Scientist: How does a binder cover exposed hydrophobic side chains on a protein's strands while satisfying the charged groups beside them? That is the problem this bacterial DUF4387 domain-containing protein poses for a 68-residue helical minibinder.

The target is: MKTYKLVDMASVIRSKNSGPYELTFDIIFKTFDDYNFFKEHKPIDAATVARLYGIPEENVLHVIYFDPAKAVKATIKRPIPSGALGETDVYGAQQHAPLMSFTFDA

The starting binder is: QNYTEEDEAFAEEAAIEFLDLSDELKNAGNEEERSEIIRELREVMRRQLERFGDEEELEQFYRYFVAN

Structure prediction before any mutation:
């Protein structure tokens, strides 16, 4: 059993707003081999995204593995609506931060 | 797998296009915009099929990109 770091396998980890209520995260892998290994173990799924972002699993709208793109796309409902008074810079400035430190054992 | 560096670069460029177009489709403001984006998605998928082959895999992507 080894511990794998997502940042060592991914060439792109990015996030973007999808309307006022949703965040989308994209992970593009360096190679098809990295992607296929990741997909074989499927360490990122709805339950894992929910834990990473501290949200109910029902607020994880999509987690999609795209084979031809060597990519995983996840969409969640925002913990705090964009532009709300209580929103912190952490959420805006670190939308993909939990993914940058993500690891899994396989 | 027997992918070359050129294959991996081609796939990464397509991945960026797929993901960008998927976001554009989600935010399209009218049917004309939506139809144009779907045409572009199909063209990216067609190029991927020509290079890598796997019609079932591409249909699965179309379903996720367009239906979602």
């Amino acid at each position: 059993m080894k511990t794998y770091k997502l940042v060592d396998m991914a060439s792109v980890i990015r996030s973007k707003n999808s309307g006022p209520y949703e965040l989308t995260f994209d992970i593009i892998f360096k190679t098809f081999d990295d992607y296929n290994f990741f997909k074989e173990h499927k360490p990122i799924d709805a339950a894992t995204v929910a834990r990473l972002y501290g949200i109910p699993e029902e607020n994880v709208l999509h987690v999609i593995y795209f084979d031809p793109a060597k990519a995983v796309k996840a969409t969640i409902k925002r913990p705090i609506p964009s532009g709300a008074l209580g929103e912190t810079d952490v959420y805006g400035a670190q939308q993909h931060a939990p993914l940058m430190s993500f690891t899994f054992d396989a | 797998q027997n992918y070359t560096e050129e294959d991996e670069a081609f796939a990464e460029e397509a991945a960026i296009e797929f993901l960008d177009l998927s976001d554009e489709l989600k935010n399209a403001g009218n049917e004309e915009e939506r139809s144009e984006i779907i045409r572009e998605l199909r063209e990216v998928m067609r190029r991927q099929l020509e290079r890598f082959g796997d019609e079932e895999e591409l249909e699965q992507f179309y379903r996720y990109f367009v239906a979602n």

Colleague: Nothing here is measured; every structure and outcome is predicted. Changes are always in the binder, their contact partners are in the target, and the baseline is the best design so far.

Scientist: Take p.Leu19Phe, p.Asn27Gln and p.Phe65Leu. In helix 1, Leu19 lies against target Asp26, Ile28, Phe66 and Lys73, and Asn27 grazes Gly19. Phe65, in helix 3, meets Phe66. Does binding improve?

Colleague: Yes, a large improvement is predicted, making this the baseline. Phe19 keeps leucine's partners and adds target Ala71, while Gln27 and Leu65 make no lasting contact. The larger ring probably fills the patch better, though its effect isn't isolated.

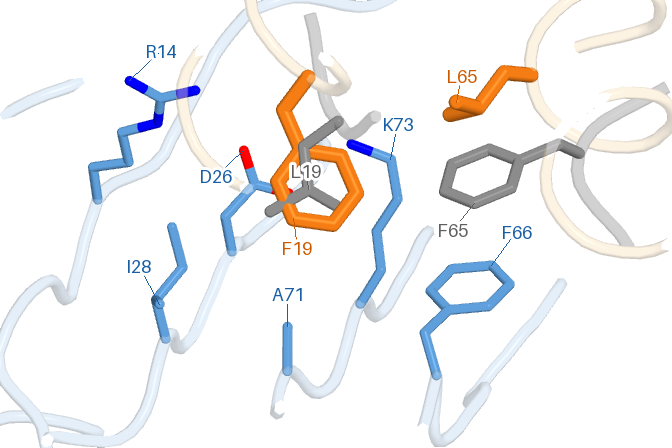
Changes p.Leu19Phe and p.Phe65Leu near target Ile28, Phe66 and Ala71, with old side chains gray, new ones orange and target residues blue. The close-ups each come from a single predicted structure, whose polar contacts are dashed; the text goes by what most predictions agree on, which may be fewer bonds.

Scientist: Glu8, in helix 1, touches target Thr31 and Phe32, hydrogen-bonds to Phe32's backbone and forms a salt bridge with Lys70. Phe61 touches Phe66 and Ala69. Which way does binding move with p.Glu8Val and p.Phe61Leu?

Colleague: Sharply downward in the prediction, with no reliable bound arrangement. Valine cannot make glutamate's polar bonds, which may explain it.

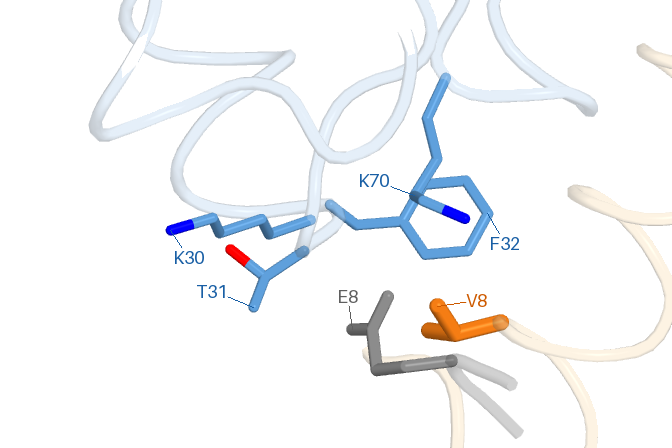
Change p.Glu8Val beside target Thr31, Phe32 and Lys70.

Scientist: Ile16 skims target Val12, Arg14 and Ile28, and Leu58 rests on Pro68. Do p.Ile16Tyr and p.Leu58Trp cost affinity?

Colleague: Yes, much predicted affinity is lost. Tyr16 meets Val12 and Ile28, and Trp58 keeps Pro68, but hydrogen bonds to target Ser11 and His62 disappear. The added bulk may disturb the fit.

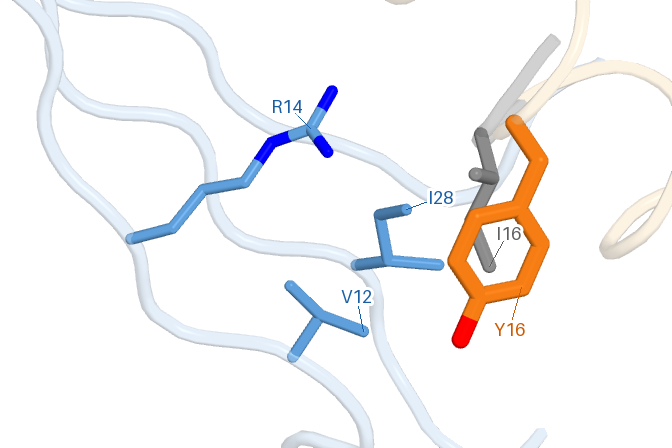
Change p.Ile16Tyr beside target Val12, Arg14 and Ile28.

Scientist: Next come p.Phe19Glu, p.Lys26His and p.Tyr64Thr. Phe19 covers the Ile28 patch, Lys26 hydrogen-bonds to target Ser18, and Tyr64 contacts His62, Ile64, Phe66 and Lys73. Weaker or stronger?

Colleague: Far weaker, as modelled, with no dependable placement. Losing two rings and putting a carboxylate near target Asp26 are both plausible causes.

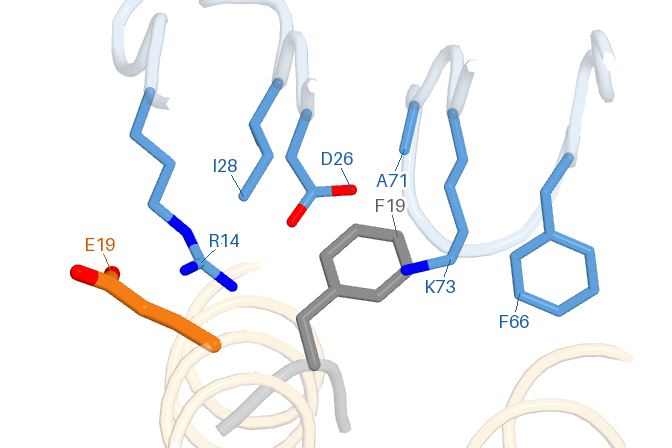
Change p.Phe19Glu among target Asp26, Ile28 and Phe66.

Scientist: Tyr3, in the opening loop, leans on target Phe32, Glu8 pairs with Lys70, and Phe19 reaches Ala71. Is p.Tyr3Val with p.Glu8Thr and p.Phe19Leu an improvement?

Colleague: No, a large predicted regression, without a convincing complex. The starting binder docks with Leu19, so that reversal alone seems insufficient to explain it.

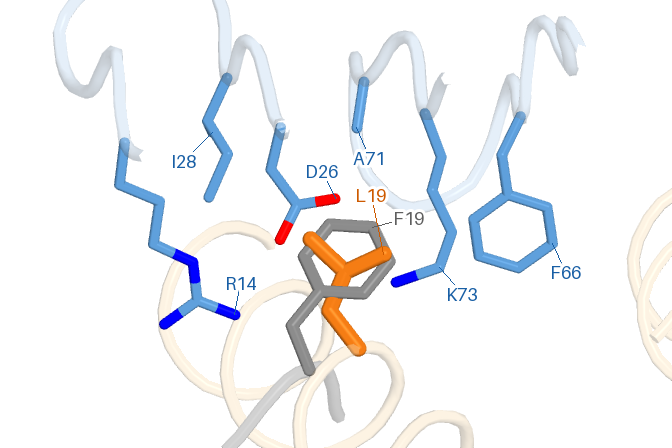
Change p.Phe19Leu among target Ile28, Phe66 and Ala71.

Scientist: Where do p.Tyr3Phe, p.Ala11Met and p.Asp20Met take binding? Tyr3 touches target Phe32, Ala11 sits against Phe32 and Lys70, and Asp20 pairs with Arg14 and Lys16.

Colleague: Steeply downward, by computation, and the docking is uncertain. Methionine may crowd alanine's space, and it cannot replace aspartate's salt bridges.

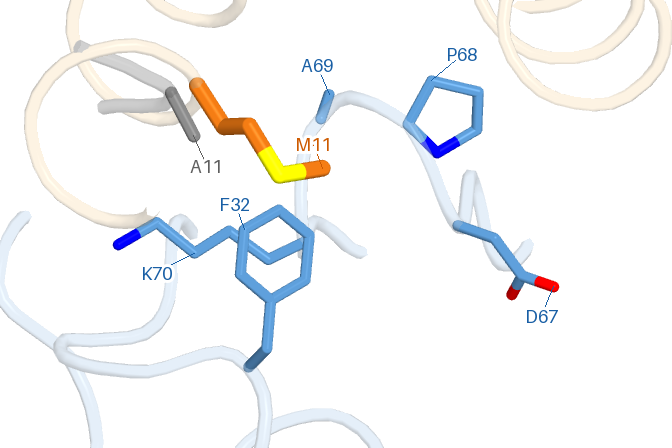
Change p.Ala11Met, overlaid on the earlier pose, near target Phe32 and Lys70.

Scientist: Consider p.Glu8Arg, p.Phe19Tyr and p.Asn68Asp. Glu8 holds target Lys70, Phe19 covers Ile28, and the terminal Asn68 brushes Ser18 and His62. Is affinity lost?

Colleague: Yes, a heavy loss is predicted, with no settled pose. Arginine could repel Lys70, and tyrosine's hydroxyl may be costly to bury.

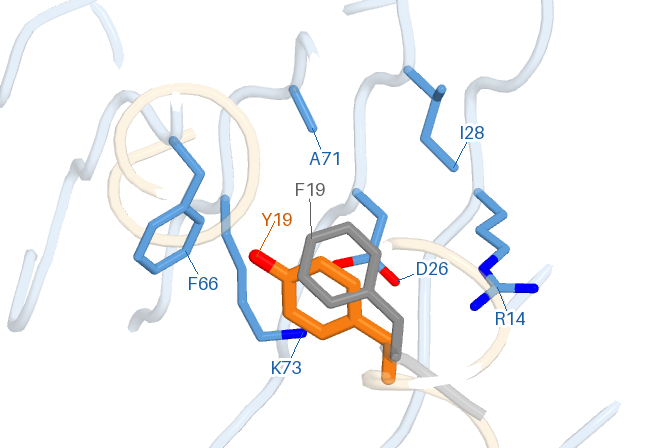
Change p.Phe19Tyr, overlaid on the earlier pose, near target Asp26, Ile28 and Phe66.

Scientist: The binder's loop residues Gln1 and Asp54 have no stable partners. Would p.Gln1Ser with p.Asp54Met bind more weakly or more strongly?

Colleague: More strongly, the prediction says, and this becomes the baseline. Ser1 hydrogen-bonds to target Asp33, and Met54 lies against Asp67 and Pro68. Either could help by extending the interface, although Tyr64's hydrogen bond to His62 goes.

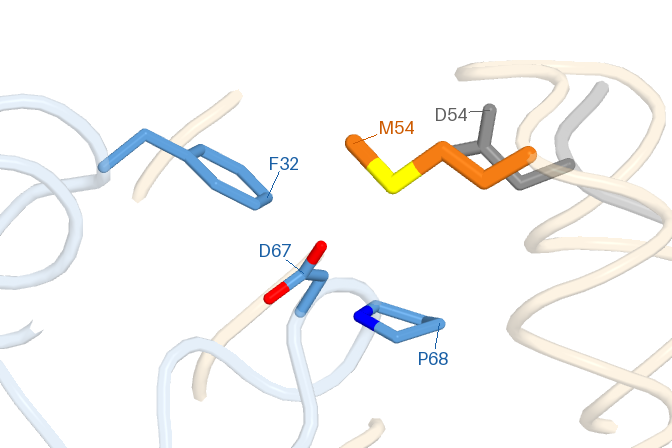
Change p.Asp54Met beside target Phe32, Asp67 and Pro68.

Scientist: Glu8 bonds to target Phe32 and Lys70, and Leu58 touches Pro68. Do p.Glu8Ile and p.Leu58Ala improve binding?

Colleague: No, predicted binding is far worse, and no clear complex emerges. Isoleucine lacks the carboxylate, and alanine probably covers the proline poorly.

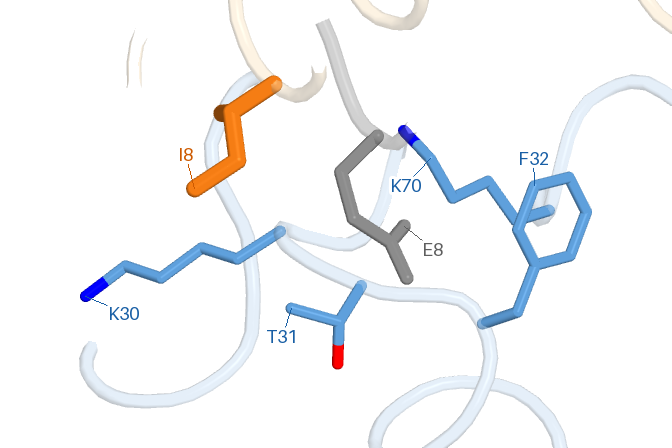
Change p.Glu8Ile beside target Thr31, Phe32 and Lys70.

Scientist: Tyr3 meets target Phe32, Glu12 hydrogen-bonds to Ser11, and Phe61 contacts Phe66 and Ala69. Which direction follows from p.Tyr3Arg, p.Glu12Arg and p.Phe61Ile?

Colleague: Far downward, as computed, with no trustworthy pose. Extra positive charge may suit the surroundings of target Lys70 badly.

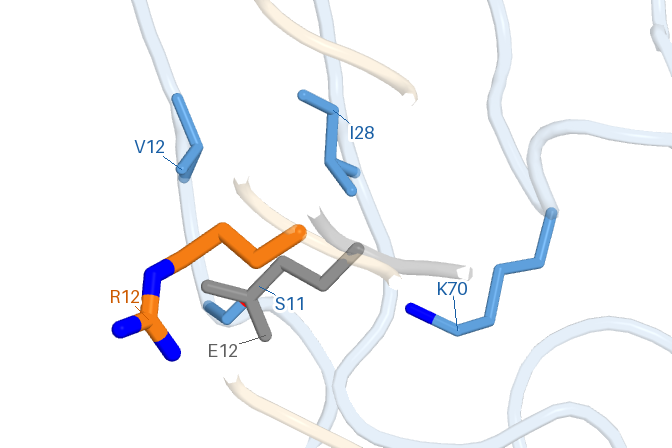
Change p.Glu12Arg near target Ser11 and Lys70.

Scientist: Now p.Gln48Phe, p.Gln60Glu and p.Phe61Leu. Gln48, in helix 2, hydrogen-bonds to target Pro68's backbone, Gln60 has no regular partner, and Phe61 touches Phe66 and Ala69. Does this candidate lose affinity?

Colleague: No, it gains predicted affinity and becomes the baseline. Phe48 rests on Pro68, Leu61 keeps Phe66, and Glu60 stays free. Phe19 adds target Ala69, and Tyr64 regains its His62 bond. A ring against proline may outweigh the lost hydrogen bond, though the changes can't be separated. Leucine's acceptance here also points to p.Glu8Val in the earlier pairing.

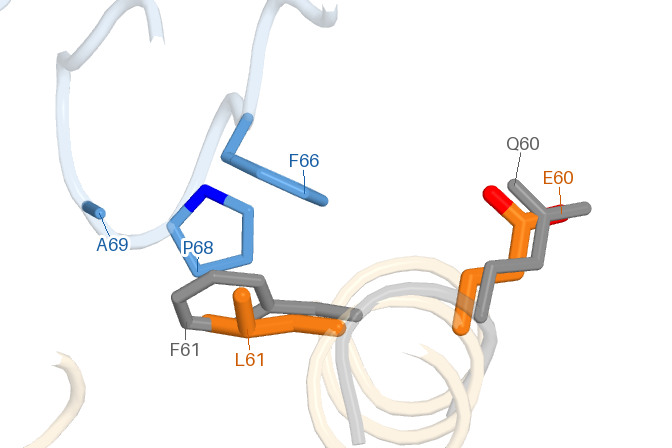
Changes p.Phe61Leu and p.Gln60Glu with target Phe66, Pro68 and Ala69.

Scientist: With Phe19 on the target's Ile28 patch and Phe48 on Pro68, would p.Phe19Glu plus p.Phe48Tyr be weaker or stronger?

Colleague: Much weaker is the expectation, with the placement unresolved. Burying charge at binder position 19 is again the likelier problem.

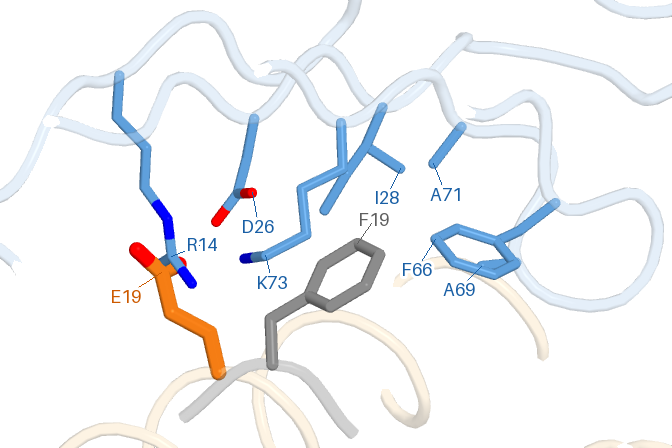
Change p.Phe19Glu, overlaid on the earlier pose, among target Asp26, Ile28 and Ala69.

Scientist: Tyr3 touches target Phe32, Glu8 bonds to Phe32 and Lys70, and Leu61 meets Phe66. Are p.Tyr3Ile, p.Glu8Tyr and p.Leu61Phe an improvement?

Colleague: No, a major predicted regression. Ile3 disengages, Tyr8 lies on Thr31 and Phe32, and Phe61 adds Pro68 and Ala69. That packing apparently cannot repay the lost polar bonds.

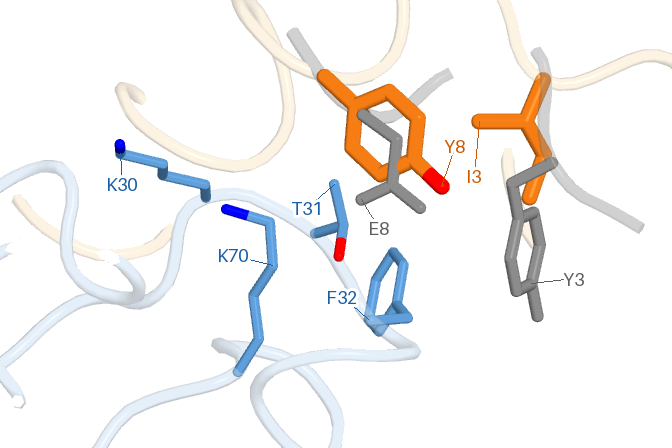
Changes p.Glu8Tyr and p.Tyr3Ile near target Thr31, Phe32 and Lys70.

Scientist: Tyr3, Ile16 and Phe48 contact target Phe32, Val12 and Pro68, respectively. Where does binding go with p.Tyr3Arg, p.Ile16Lys and p.Phe48Ile?

Colleague: A long way down, as modelled. Arg3 keeps Phe32, but Lys16 and Ile48 hardly reach the target, and Phe19 loses Ile28 and Ala69. Looser packing and a lysine near target Arg14 may both hurt.

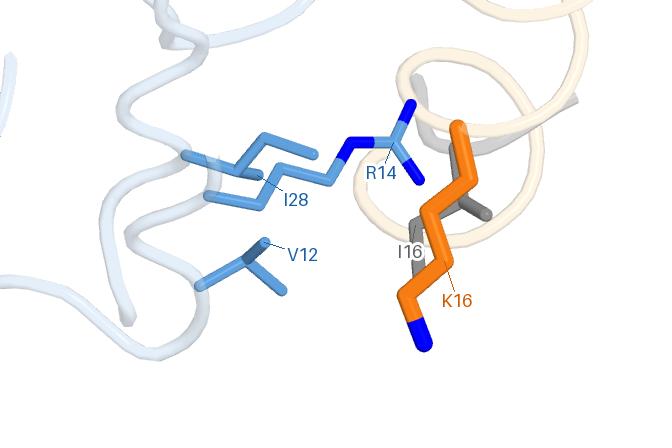
Change p.Ile16Lys beside target Val12, Arg14 and Ile28.

Scientist: Glu8 pairs with target Lys70, while Met54 and Leu58 share Pro68. Do p.Glu8Thr, p.Met54Ala and p.Leu58Ala sacrifice affinity?

Colleague: Yes, predicted affinity plunges, leaving no credible pose. Shorter side chains probably give up both the salt bridge and the proline's cover.

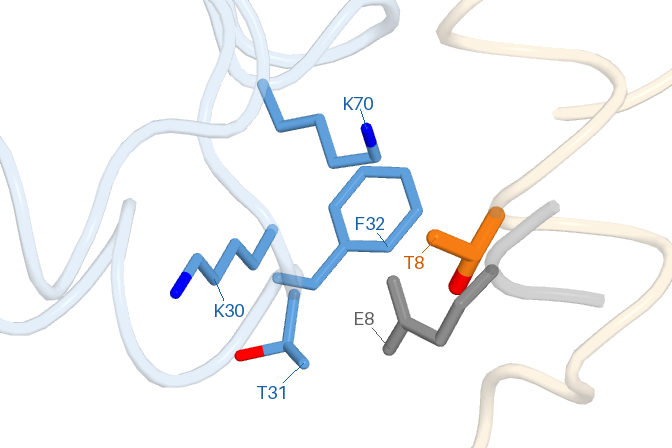
Change p.Glu8Thr beside target Thr31, Phe32 and Lys70.

Scientist: Phe19 spans target Ile28 and Phe66, and Met54 touches Asp67 and Pro68. Weaker or stronger with p.Phe19Asn and p.Met54Ala?

Colleague: Far weaker in the prediction, with no firm docking. Both remove hydrophobic surface, the likely cause.

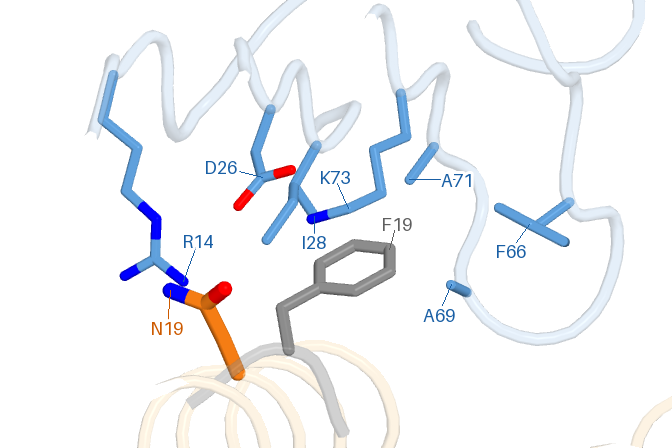
Change p.Phe19Asn, overlaid on the earlier pose, among target Ile28, Phe66 and Ala71.

Scientist: Glu8 holds target Lys70, Ile16 touches Val12, and Tyr64 contacts His62, Ile64, Phe66 and Lys73. Do p.Glu8Ile, p.Ile16Leu and p.Tyr64Leu improve matters?

Colleague: No, modelled binding is much worse, and the binder shifts. Ile8 meets Phe32, Leu16 meets Ile28, and Leu64 keeps only target Ile64. The lost polar bonds may have held the helices in register.

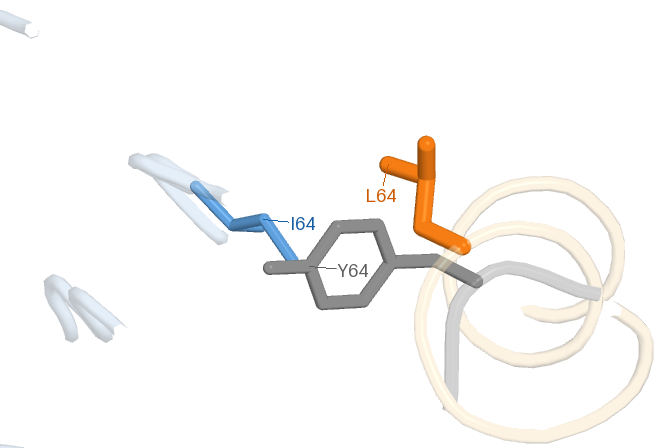
Change p.Tyr64Leu beside target Ile64, with the old binder overlaid on the new pose.

Scientist: Glu8 pairs with target Lys70, Glu12 bonds to Ser11, and Phe48 covers Pro68. Which way with p.Glu8Asp, p.Glu12Ser and p.Phe48Met?

Colleague: Downward, by prediction. Asp8 keeps the hydrogen bonds but loses the salt bridge, Ser12 bonds to Lys70 instead of Ser11, and Met48 retains Pro68. Aspartate may be too short, though the other changes could contribute.

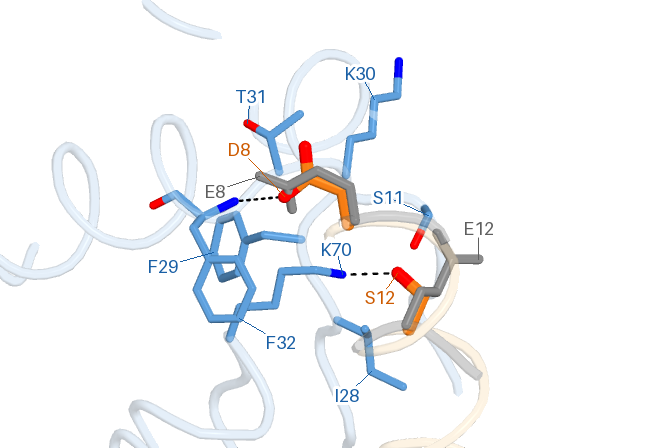
Changes p.Glu8Asp and p.Glu12Ser near target Ser11, Phe32 and Lys70.

Scientist: Which design is best overall?

Colleague: The one carrying p.Gln1Ser, p.Leu19Phe, p.Asn27Gln, p.Gln48Phe, p.Asp54Met, p.Gln60Glu, p.Phe61Leu and p.Phe65Leu, predicted to bind far better than the start.

Its sequence is: SNYTEEDEAFAEEAAIEFFDLSDELKQAGNEEERSEIIRELREVMRRFLERFGMEEELEELYRYLVAN

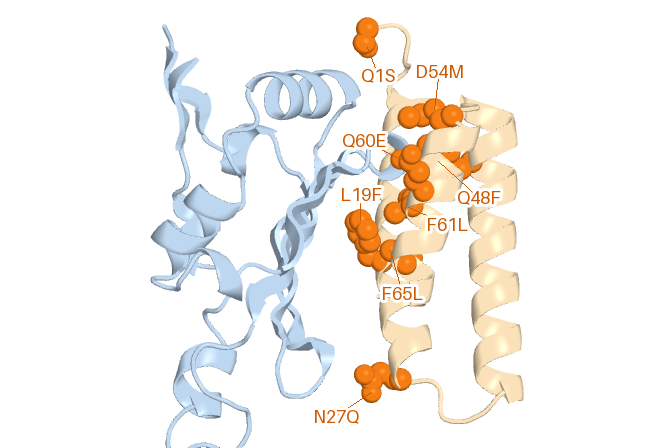
The final complex, with the target pale blue, the binder pale orange and side chains differing from the start as orange spheres.

Scientist: So what does this target want?

Colleague: The predictions favor phenylalanine at binder position 19, over target Ile28, Phe66 and Ala71, with small Ala11 and Ala15 and aliphatic Ile16 along the same helix. They favor hydrophobic Phe48, Met54 and Leu58 around target Pro68, and Leu61 and Tyr64 against Phe66. Around that core, they favor Glu8 bonding to target Phe32 and Lys70, Asp20 and Asp23 facing Arg14 and Lys16, and hydrogen bonds from Ser1, Glu12 and Tyr64 to target Asp33, Ser11 and His62.

They disfavor replacing the binder's Glu8 or Phe19, trimming the cover on target Pro68, and placing positive charge near the target's basic residues. Every candidate combines changes, so each single-position preference remains an inference.